User: How can a nanobody cover a greasy helical surface while also dealing with the acidic residues around it? That is the problem at this site on methionyl-tRNA formyltransferase from Gammaproteobacteria, where non-polar side chains sit close to several glutamates and an aspartate. The chain shown may be one domain of the enzyme.
Target: MDAGKQVEKRADGTAKPEVQDETLVTYAEKLSKEEARIDWSLSAAQLERCIRAFNPWPMSWLEIEGQPVKVWKASVIDTTTKAAPGTILEANKQGIQVATGDGILNLLSMQPAGKKAMSVQDLLNSRREWFVPGNRLA
Starting nanobody: QVQLVETGGGLVQPGGSLRLSCTASGFSLSIYPMTWYRQAPGKQRELVAVINRSGTETNYTDSVRGRFTISRDNTKNMVYLQMNSLKPEDTAVYYCNVGLGESWGQGTQVTVSS

The two are predicted to dock like this:
């Protein structure tokens, strides 16, 4: 009887360590993805750093019309604004400028769910309605 | 390129305690979940503790649960690992990281030996 082959083998003999390590990694993965959502109350400089640090994983993201949109590249415009954080200030081929807690974050490259990353110029050609100046990103 | 600095390691007897510290120069850790890993000689680096960005949620691998406590002080840009009831199998180089990041500092050596 070849019982030894099946005893504890779903990492069985090691099921405890592998299950535990896998569970902690899964926990950390979920947490990392949730907390990569852009918090517009932060400064533009902090957000630009997050976008770089989270590239290529877990990727900074924002929600538009119920779907996540990843941010691949942004720049900082070191200018004050009175607009509430998350407010779209401009949307054109030079970028999508968004108010933050301190300064302006200029979005340059983004990735809609299920699509390849694209320049914001290309994205605006197909999704201008997503980025109406005056509206607030969530 | 974020450079993390781990400190607080040392030689301690079984049953002893150490407190490890982690910070980064010129870079705020407060908006990231943070982790501690360890790597014993000849073994793969393993995740041992996780804390969310606000410090309100934590989790641990089973071998350290109840003995190690991860915490953070965002006003000081610091993350900690309090290690109590240390055992020889805790001997390793300890590293902190931003989430499940792949860039590593020098780490800090913890040696538990009589």
């Amino acid at each position: 009887m070849d019982a030894g082959k099946q005893v504890e083998k779903r990492a069985d003999g090691t099921a405890k360590p592998e299950v535990q390590d896998e569970t902690l990694v899964t926990y950390a993965e979920k947490l990392s993805k949730e907390e990569a959502r852009i918090d517009w109350s932060l400064s533009a400089a902090q957000l630009e750093r997050c976008i770089r640090a989270f590239n290529p994983w877990p990727m900074s993201w924002l929600e538009i019309e119920g779907q996540p949109v990843k941010v691949w590249k942004a720049s900082v415009i070191d200018t004050t604004t009175k607009a509430a954080p998350g407010t779209i200030l401009e949307a054109n081929k030079q970028g999508i400028q968004v108010a933050t807690g301190d300064g302006i974050l200029n979005l340059l490259s983004m990735q809609p769910a299920g699509k390849k990353a694209m320049s914001v110029q290309d994205l605006l050609n197909s999704r201008r309605e997503w980025f109406v100046p005056g509206n607030r990103l969530a | 390129q974020v450079q993390l600095v781990e400190t607080g390691g040392g030689l301690v007897q079984p049953g002893g305690s150490l407190r490890l510290s982690c910070t980064a120069s010129g870079f705020s850790l407060s908006i990231y979940p943070m982790t501690w890993y360890r790597q014993a000689p000849g073994k793969q680096r393993e995740l041992v503790a996780v804390i969310n960005r606000s410090g309100t949620e934590t989790n641990y691998t089973d071998s350290v649960r109840g003995r190690f406590t991860i915490s953070r002080d965002n006003t000081k840009n610091m993350v900690y690992l309090q290690m109590n009831s240390l055992k020889p199998e805790d001997t390793a180089v300890y590293y902190c990281n931003v989430g499940l990041g792949e860039s590593w500092g020098q780490g800090t050596q913890v040696t538990v030996s009589s």

Model: Nobody has measured binding here; structures and effects alike are computed by a structure prediction model. Numbering runs sequentially along each chain. In the starting template, the binder's Val50 and Leu47 meet target Leu24, with Val50 also reaching Tyr27 and Ala28. Binder Tyr32 lies against Cys50, Ala53 and Phe54 on another helix, and Arg53 engages Glu35. Each candidate edits the best design so far.

User: Take Tyr32Arg in CDR1 together with Asn52Asp in CDR2. Tyr32 touches target Cys50, Ala53 and Phe54, and Asn52 rests on target Leu31. What happens?

Model: The pair is expected to reduce affinity, so the template stays. Arg32 hydrogen-bonds to the backbone of target Glu35 but keeps only Phe54 from the old aromatic contacts. Asp52 still touches Leu31, now with its negative charge close to Glu35. That repulsion may contribute, though the two edits are not separated.

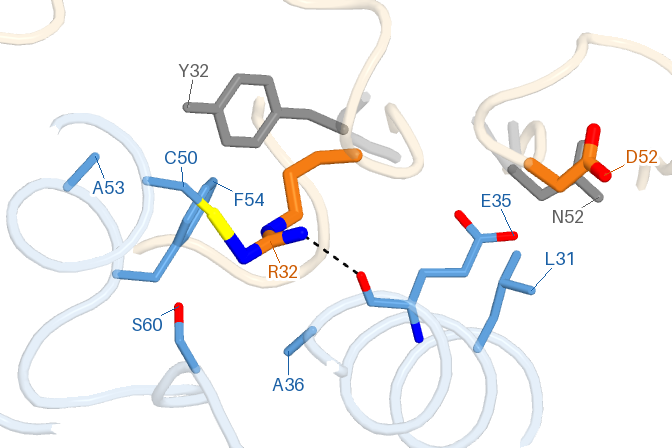
Close-up of Tyr32Arg and Asn52Asp, with old side chains gray, new ones orange and target residues, including Leu31, Glu35 and Phe54, blue. Dashes in these pictures mark polar contacts in a single prediction; some don't hold up in repeat predictions, and the text doesn't count them.

User: Next, Arg53Tyr in CDR2. Arg53 lies against target Glu35, its side chain hydrogen-bonds to that residue's backbone, and its own backbone makes another hydrogen bond there. Can tyrosine stand in?

Model: The model gives a predicted loss, and the template is unchanged. Tyr53 keeps the backbone hydrogen bond and the contact with Glu35, but the side chain's hydrogen bond disappears. The pose also shifts: binder Ile31 gains target Gln46, while binder Leu100 loses Trp57. A likely reason is that tyrosine lacks the positive charge that suits an acidic neighbor.

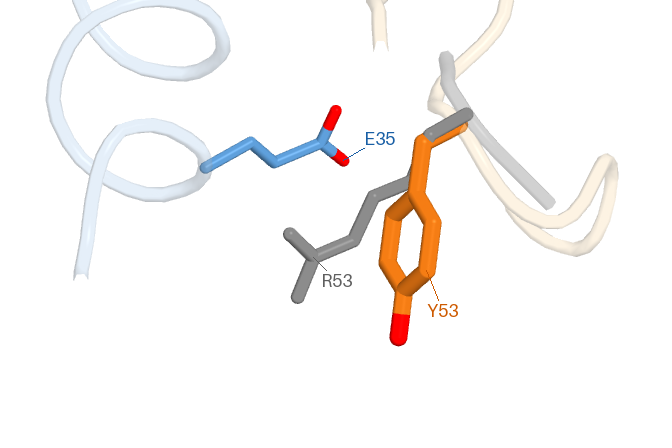
Close-up of Arg53Tyr beside target Glu35.

User: What about Pro33Met in CDR1? The proline touches target Leu31 and Ser32.

Model: Predicted affinity stays about the same, so this candidate is not carried forward. Met33 touches Ala28 and Leu31 instead, in a shifted pose. One non-polar side chain replaces another, which may be why little changes overall.

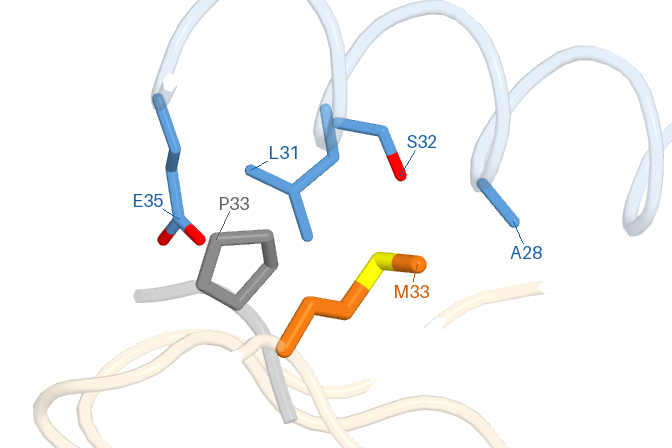
Close-up of Pro33Met with target Ala28, Leu31, Ser32 and Glu35.

User: Consider Ile51Val with Arg53Tyr, both in CDR2. Ile51 only grazes target Leu31, while Arg53 has the Glu35 contacts described earlier.

Model: This candidate, too, is expected to reduce affinity, and the template remains as it was. Val51 makes the same marginal contact as isoleucine. Tyr53 again retains its backbone hydrogen bond to Glu35 but not the one from the side chain, and Leu100 loses Trp57. The missing positive charge is again a plausible cause, since Arg53Tyr alone also gives a predicted loss; any share due to Val51 is unresolved.

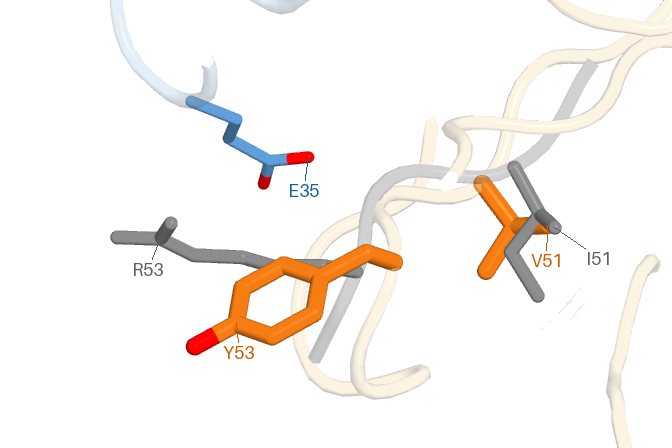
Close-up of Arg53Tyr and Ile51Val near target Glu35.

User: Now Val50Gly, in CDR2. That valine sits against target Leu24, Tyr27 and Ala28. How much does its side chain matter?

Model: A great deal, according to the model: the predicted loss is large, and the template stays. With Gly50 the model no longer settles on a reliable arrangement, so there are no new contacts to interpret. Glycine has no side chain to fill the space against those largely non-polar neighbors, which probably matters here.

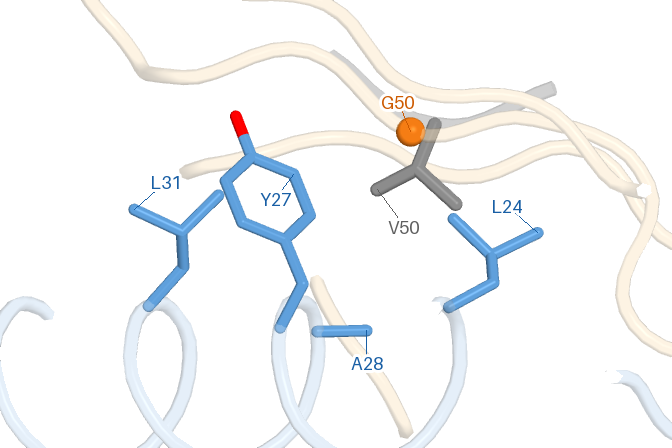
Close-up of Val50Gly with target Leu24, Tyr27, Ala28 and Leu31.

User: Suppose the edit is Thr58Ile, also in CDR2. The threonine makes only slight contact with target Tyr27.

Model: Little changes in predicted affinity, and the template is kept. Ile58 makes a backbone hydrogen bond to Tyr27. Nearby, binder Glu57 now touches target Leu31 but comes close to Glu34, another negative charge. The new contacts and that repulsion may offset each other.

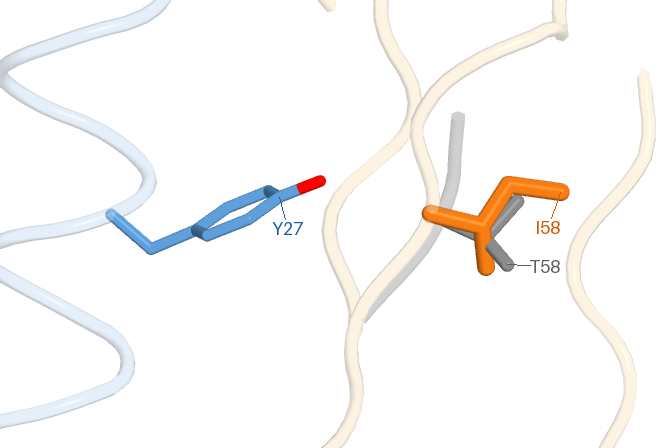
Close-up of Thr58Ile near target Tyr27, with the old binder laid onto the new pose.

User: Then Asn59Ile, at the end of CDR2. Asn59 rests against target Leu24 and Tyr27, so would a greasier side chain help?

Model: It is expected to reduce affinity instead, leaving the template in place. Ile59 still touches both Leu24 and Tyr27, and binder Glu57 even gains a hydrogen bond to Tyr27. Nothing in these contacts accounts for the loss.

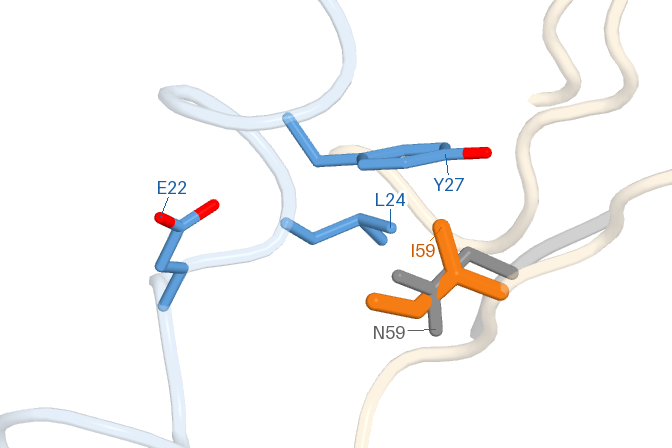
Close-up of Asn59Ile with target Glu22, Leu24 and Tyr27.

User: Try Asn52Tyr in CDR2 with Leu100Glu in CDR3. Asn52 touches target Leu31; Leu100 covers Ala28, Glu29 and Trp57.

Model: The predicted loss is large, and the template does not change. No dependable pose emerges for either new residue. Placing a negative glutamate where leucine met Ala28 and Trp57, right beside target Glu29, is a reasonable suspect. Still, the pair cannot show how much belongs to Tyr52.

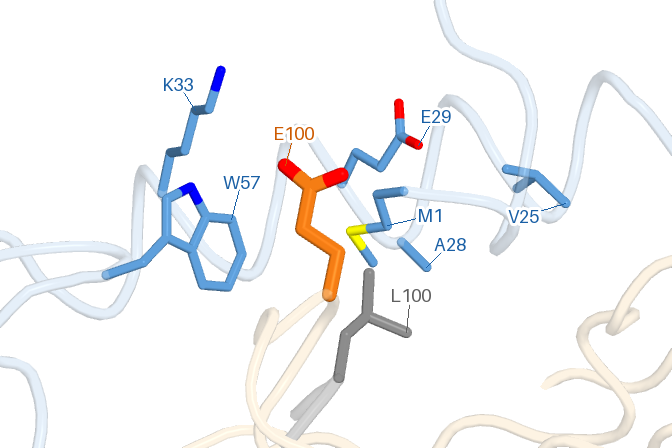
Close-up of Leu100Glu with target residues including Ala28, Glu29, Lys33 and Trp57.

User: And Asn52Lys with Asn59Phe? In the template, Asn52 touches target Leu31, and Asn59 touches Leu24 and Tyr27.

Model: This pair is expected to reduce affinity sharply, so the template holds. The model finds no trustworthy placement for Lys52 or Phe59. Lysine's charge might have suited nearby Glu35, so charge alone does not explain the result. The responsible edit remains unknown.

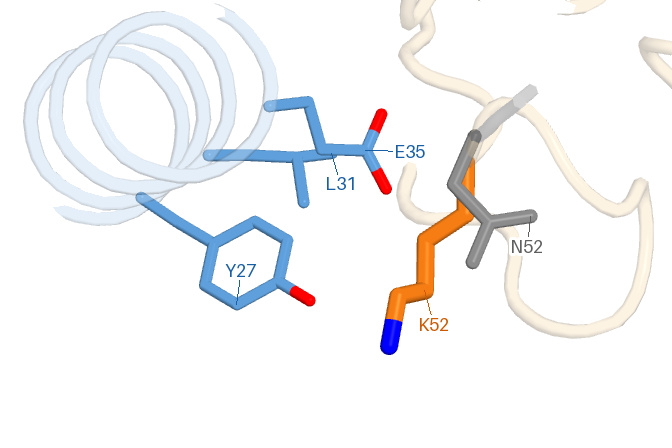
Close-up of Asn52Lys with target Tyr27, Leu31 and Glu35.

User: Next come Arg53Asp and Leu100Glu together. One replaces the arginine that engages target Glu35, the other the leucine against Ala28, Glu29 and Trp57.

Model: Another large predicted loss follows, and the template stays put. Neither Asp53 nor Glu100 receives a reliable pose. Both edits bring negative charge toward acidic target residues, so repulsion is a likely contributor, but the blame cannot be divided.

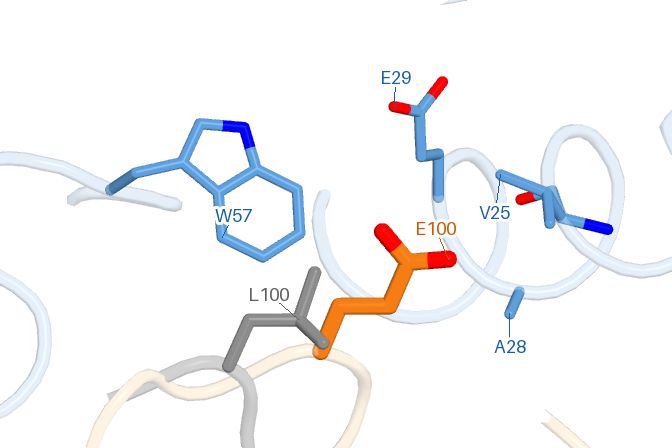
Close-up of Leu100Glu with target Val25, Ala28, Glu29 and Trp57.

User: Back to position 50, this time with Val50Glu. Valine's neighbors are still target Leu24, Tyr27 and Ala28.

Model: The model predicts a severe loss of affinity, and the template is retained. Glu50 has no confidently modelled contacts. A charged side chain is poorly matched to this mostly non-polar patch. Alongside the glycine result, this suggests that position 50 needs a side chain, and a non-polar one.

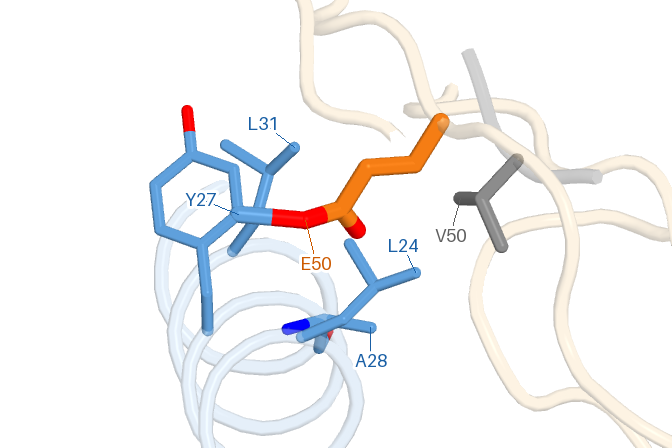
Close-up of Val50Glu with target Leu24, Tyr27, Ala28 and Leu31.

User: What if Glu57Tyr and Thr58Lys are made together in CDR2? Both old residues have only marginal contact with target Tyr27.

Model: They are expected to reduce affinity, and the template carries on unchanged. Tyr57 and Lys58 make the same marginal contact with Tyr27, although the pose shifts. The contacts do not explain the drop, nor is either edit isolated.

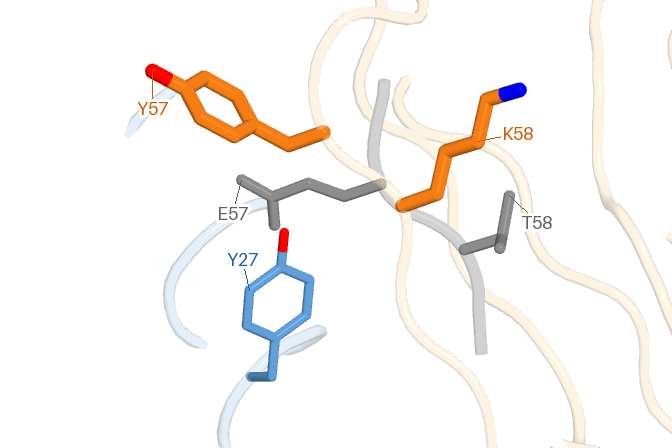
Close-up of Glu57Tyr and Thr58Lys near target Tyr27.

User: Now pair Pro33Leu in CDR1 with Glu102Asp in CDR3. Pro33 touches target Leu31 and Ser32, whereas Glu102 has no steady contact with the target.

Model: This pair is expected to enhance affinity and becomes the new template. Leu33 touches Ala28 and Leu31, while Asp102 still lacks a steady partner. In the shifted pose, binder Asn52 hydrogen-bonds to Glu35 and binder Glu57 rests on Leu31, though Leu100 loses Trp57. Leucine suits its non-polar neighbors, but Met33 reached the same two residues without a predicted gain, so the credit stays open.

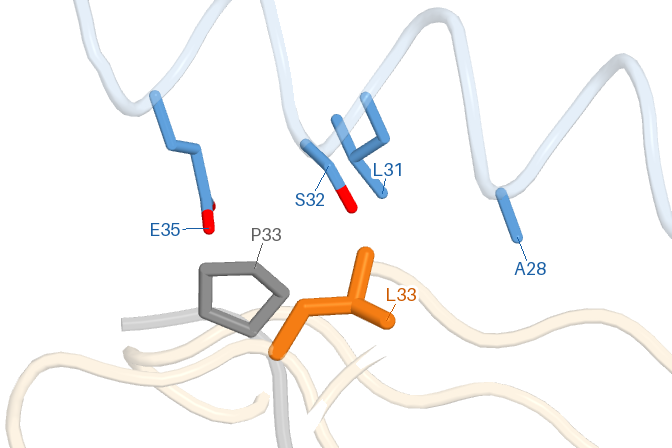
Close-up of Pro33Leu with target Ala28, Leu31, Ser32 and Glu35.

User: On that template, consider Glu57Lys in CDR2. Glu57 now rests against target Leu31.

Model: A further predicted gain makes this the template. Lys57 keeps the Leu31 contact, and binder Lys43, in the framework, newly touches target Glu18. Exchanging a negative charge for a positive one probably suits the acidic surroundings, and here the edit stands alone.

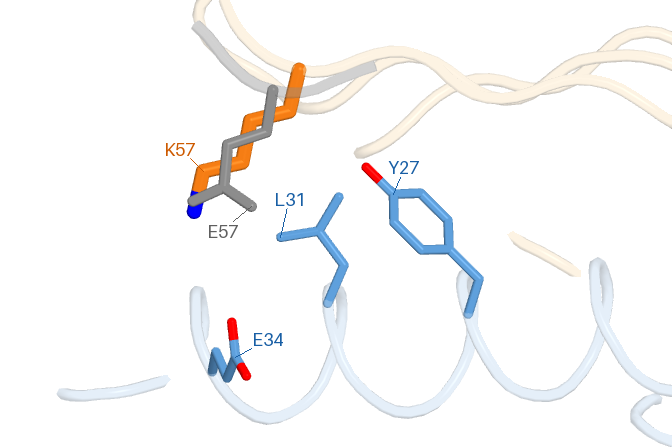
Close-up of Glu57Lys with target Tyr27, Leu31 and Glu34.

User: Two CDR1 edits next: Ile31Leu and Leu33Met. Binder Ile31 touches target Cys50, and binder Leu33 touches Ala28 and Leu31.

Model: Together they are expected to reduce affinity, so the Lys57 template remains. The binder's new Leu31 reaches target Leu42, Gln46 and Cys50. Met33 keeps Ala28 and Leu31 and adds a backbone hydrogen bond to Glu35, while Leu100 regains Trp57. Against that, the pose shifts: Val50 loses Tyr27, Asn52 loses its hydrogen bond to Glu35, and Lys57 loses target Leu31. Those lost contacts may outweigh the gains, but neither edit can be singled out.

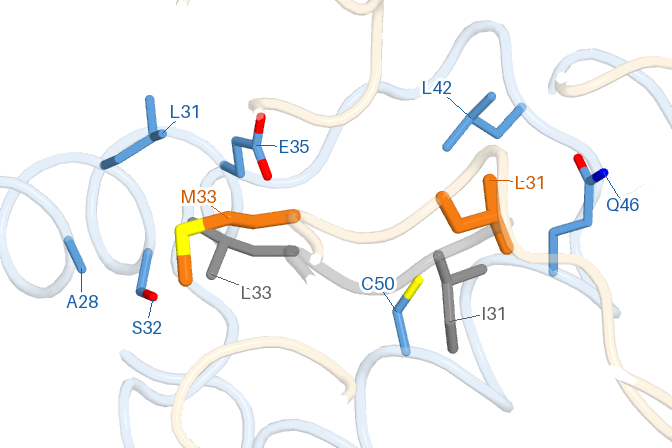
Close-up of Ile31Leu and Leu33Met with target residues including Ala28, Leu31, Glu35, Gln46 and Cys50.

User: Finally, Tyr32Trp in CDR1 with Ser54Asp in CDR2. Tyr32 currently lies on target Ala53 and Phe54; Ser54 has no steady target contact.

Model: The pair is expected to enhance affinity and replaces the template. Trp32 stays on Ala53 and Phe54, and Asp54 remains without a steady contact. Tryptophan's larger aromatic surface may suit that non-polar pair, but the unchanged contact pattern cannot establish this or exclude a role for Asp54.

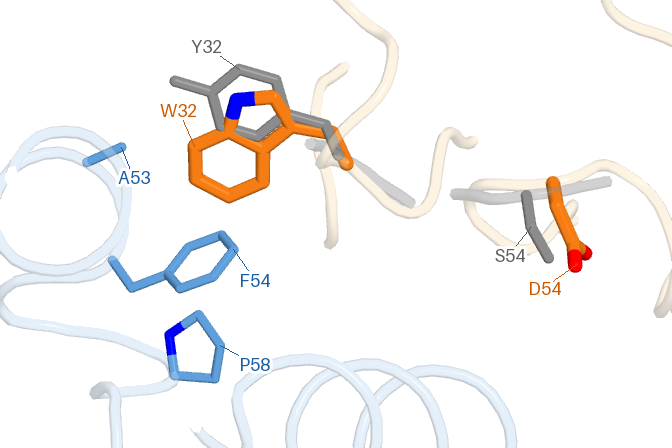
Close-up of Tyr32Trp and Ser54Asp with target Ala53, Phe54 and Pro58.

User: Which design is best overall, and how does it compare with the start?

Model: It is this last template, carrying Tyr32Trp, Pro33Leu, Ser54Asp, Glu57Lys and Glu102Asp. Its predicted affinity is far better than the starting design's, and its interface is modelled with confidence.
Final nanobody: QVQLVETGGGLVQPGGSLRLSCTASGFSLSIWLMTWYRQAPGKQRELVAVINRDGTKTNYTDSVRGRFTISRDNTKNMVYLQMNSLKPEDTAVYYCNVGLGDSWGQGTQVTVSS

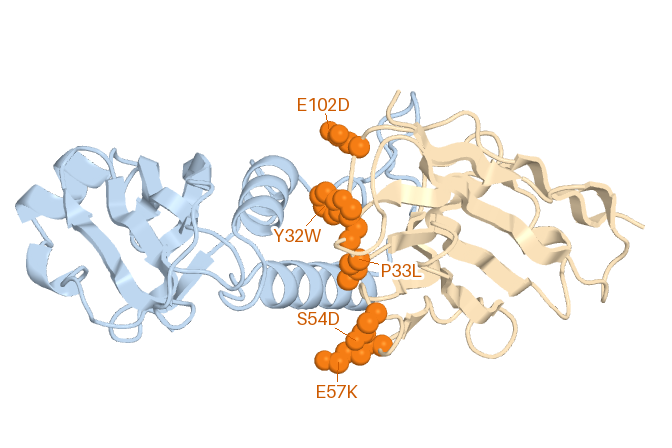
The whole final complex, with the target pale blue, the binder pale orange and the side chains that differ from the start shown as orange spheres.

User: So what does this target want from a binder?

Model: The predictions favor a non-polar core with positive charge near the acids. Position 50 is the clearest case: valine meets Leu24, Tyr27 and Ala28, and both glycine and glutamate bring large predicted losses. Position 53 favors arginine beside Glu35; tyrosine alone is predicted to be worse. At position 57, lysine is favored over glutamate in an isolated comparison.

Other lessons are less certain. Leucine at 33 and tryptophan at 32 belong to the best design, facing Ala28 and Leu31 and Ala53 and Phe54 respectively, but each arrived with another edit. Asparagine is worth keeping at 59, where isoleucine alone brings a predicted loss, and probably at 52, where every replacement tried came in a losing pair. Leucine at 100 also looks worth keeping against Ala28, since glutamate there appeared only in pairs with large predicted losses.

What to avoid, then, is a missing or charged side chain at 50, and the loss of arginine at 53. Extra negative charge near Glu29 or Glu35 also looks risky, though the edits that placed it there were never tested alone.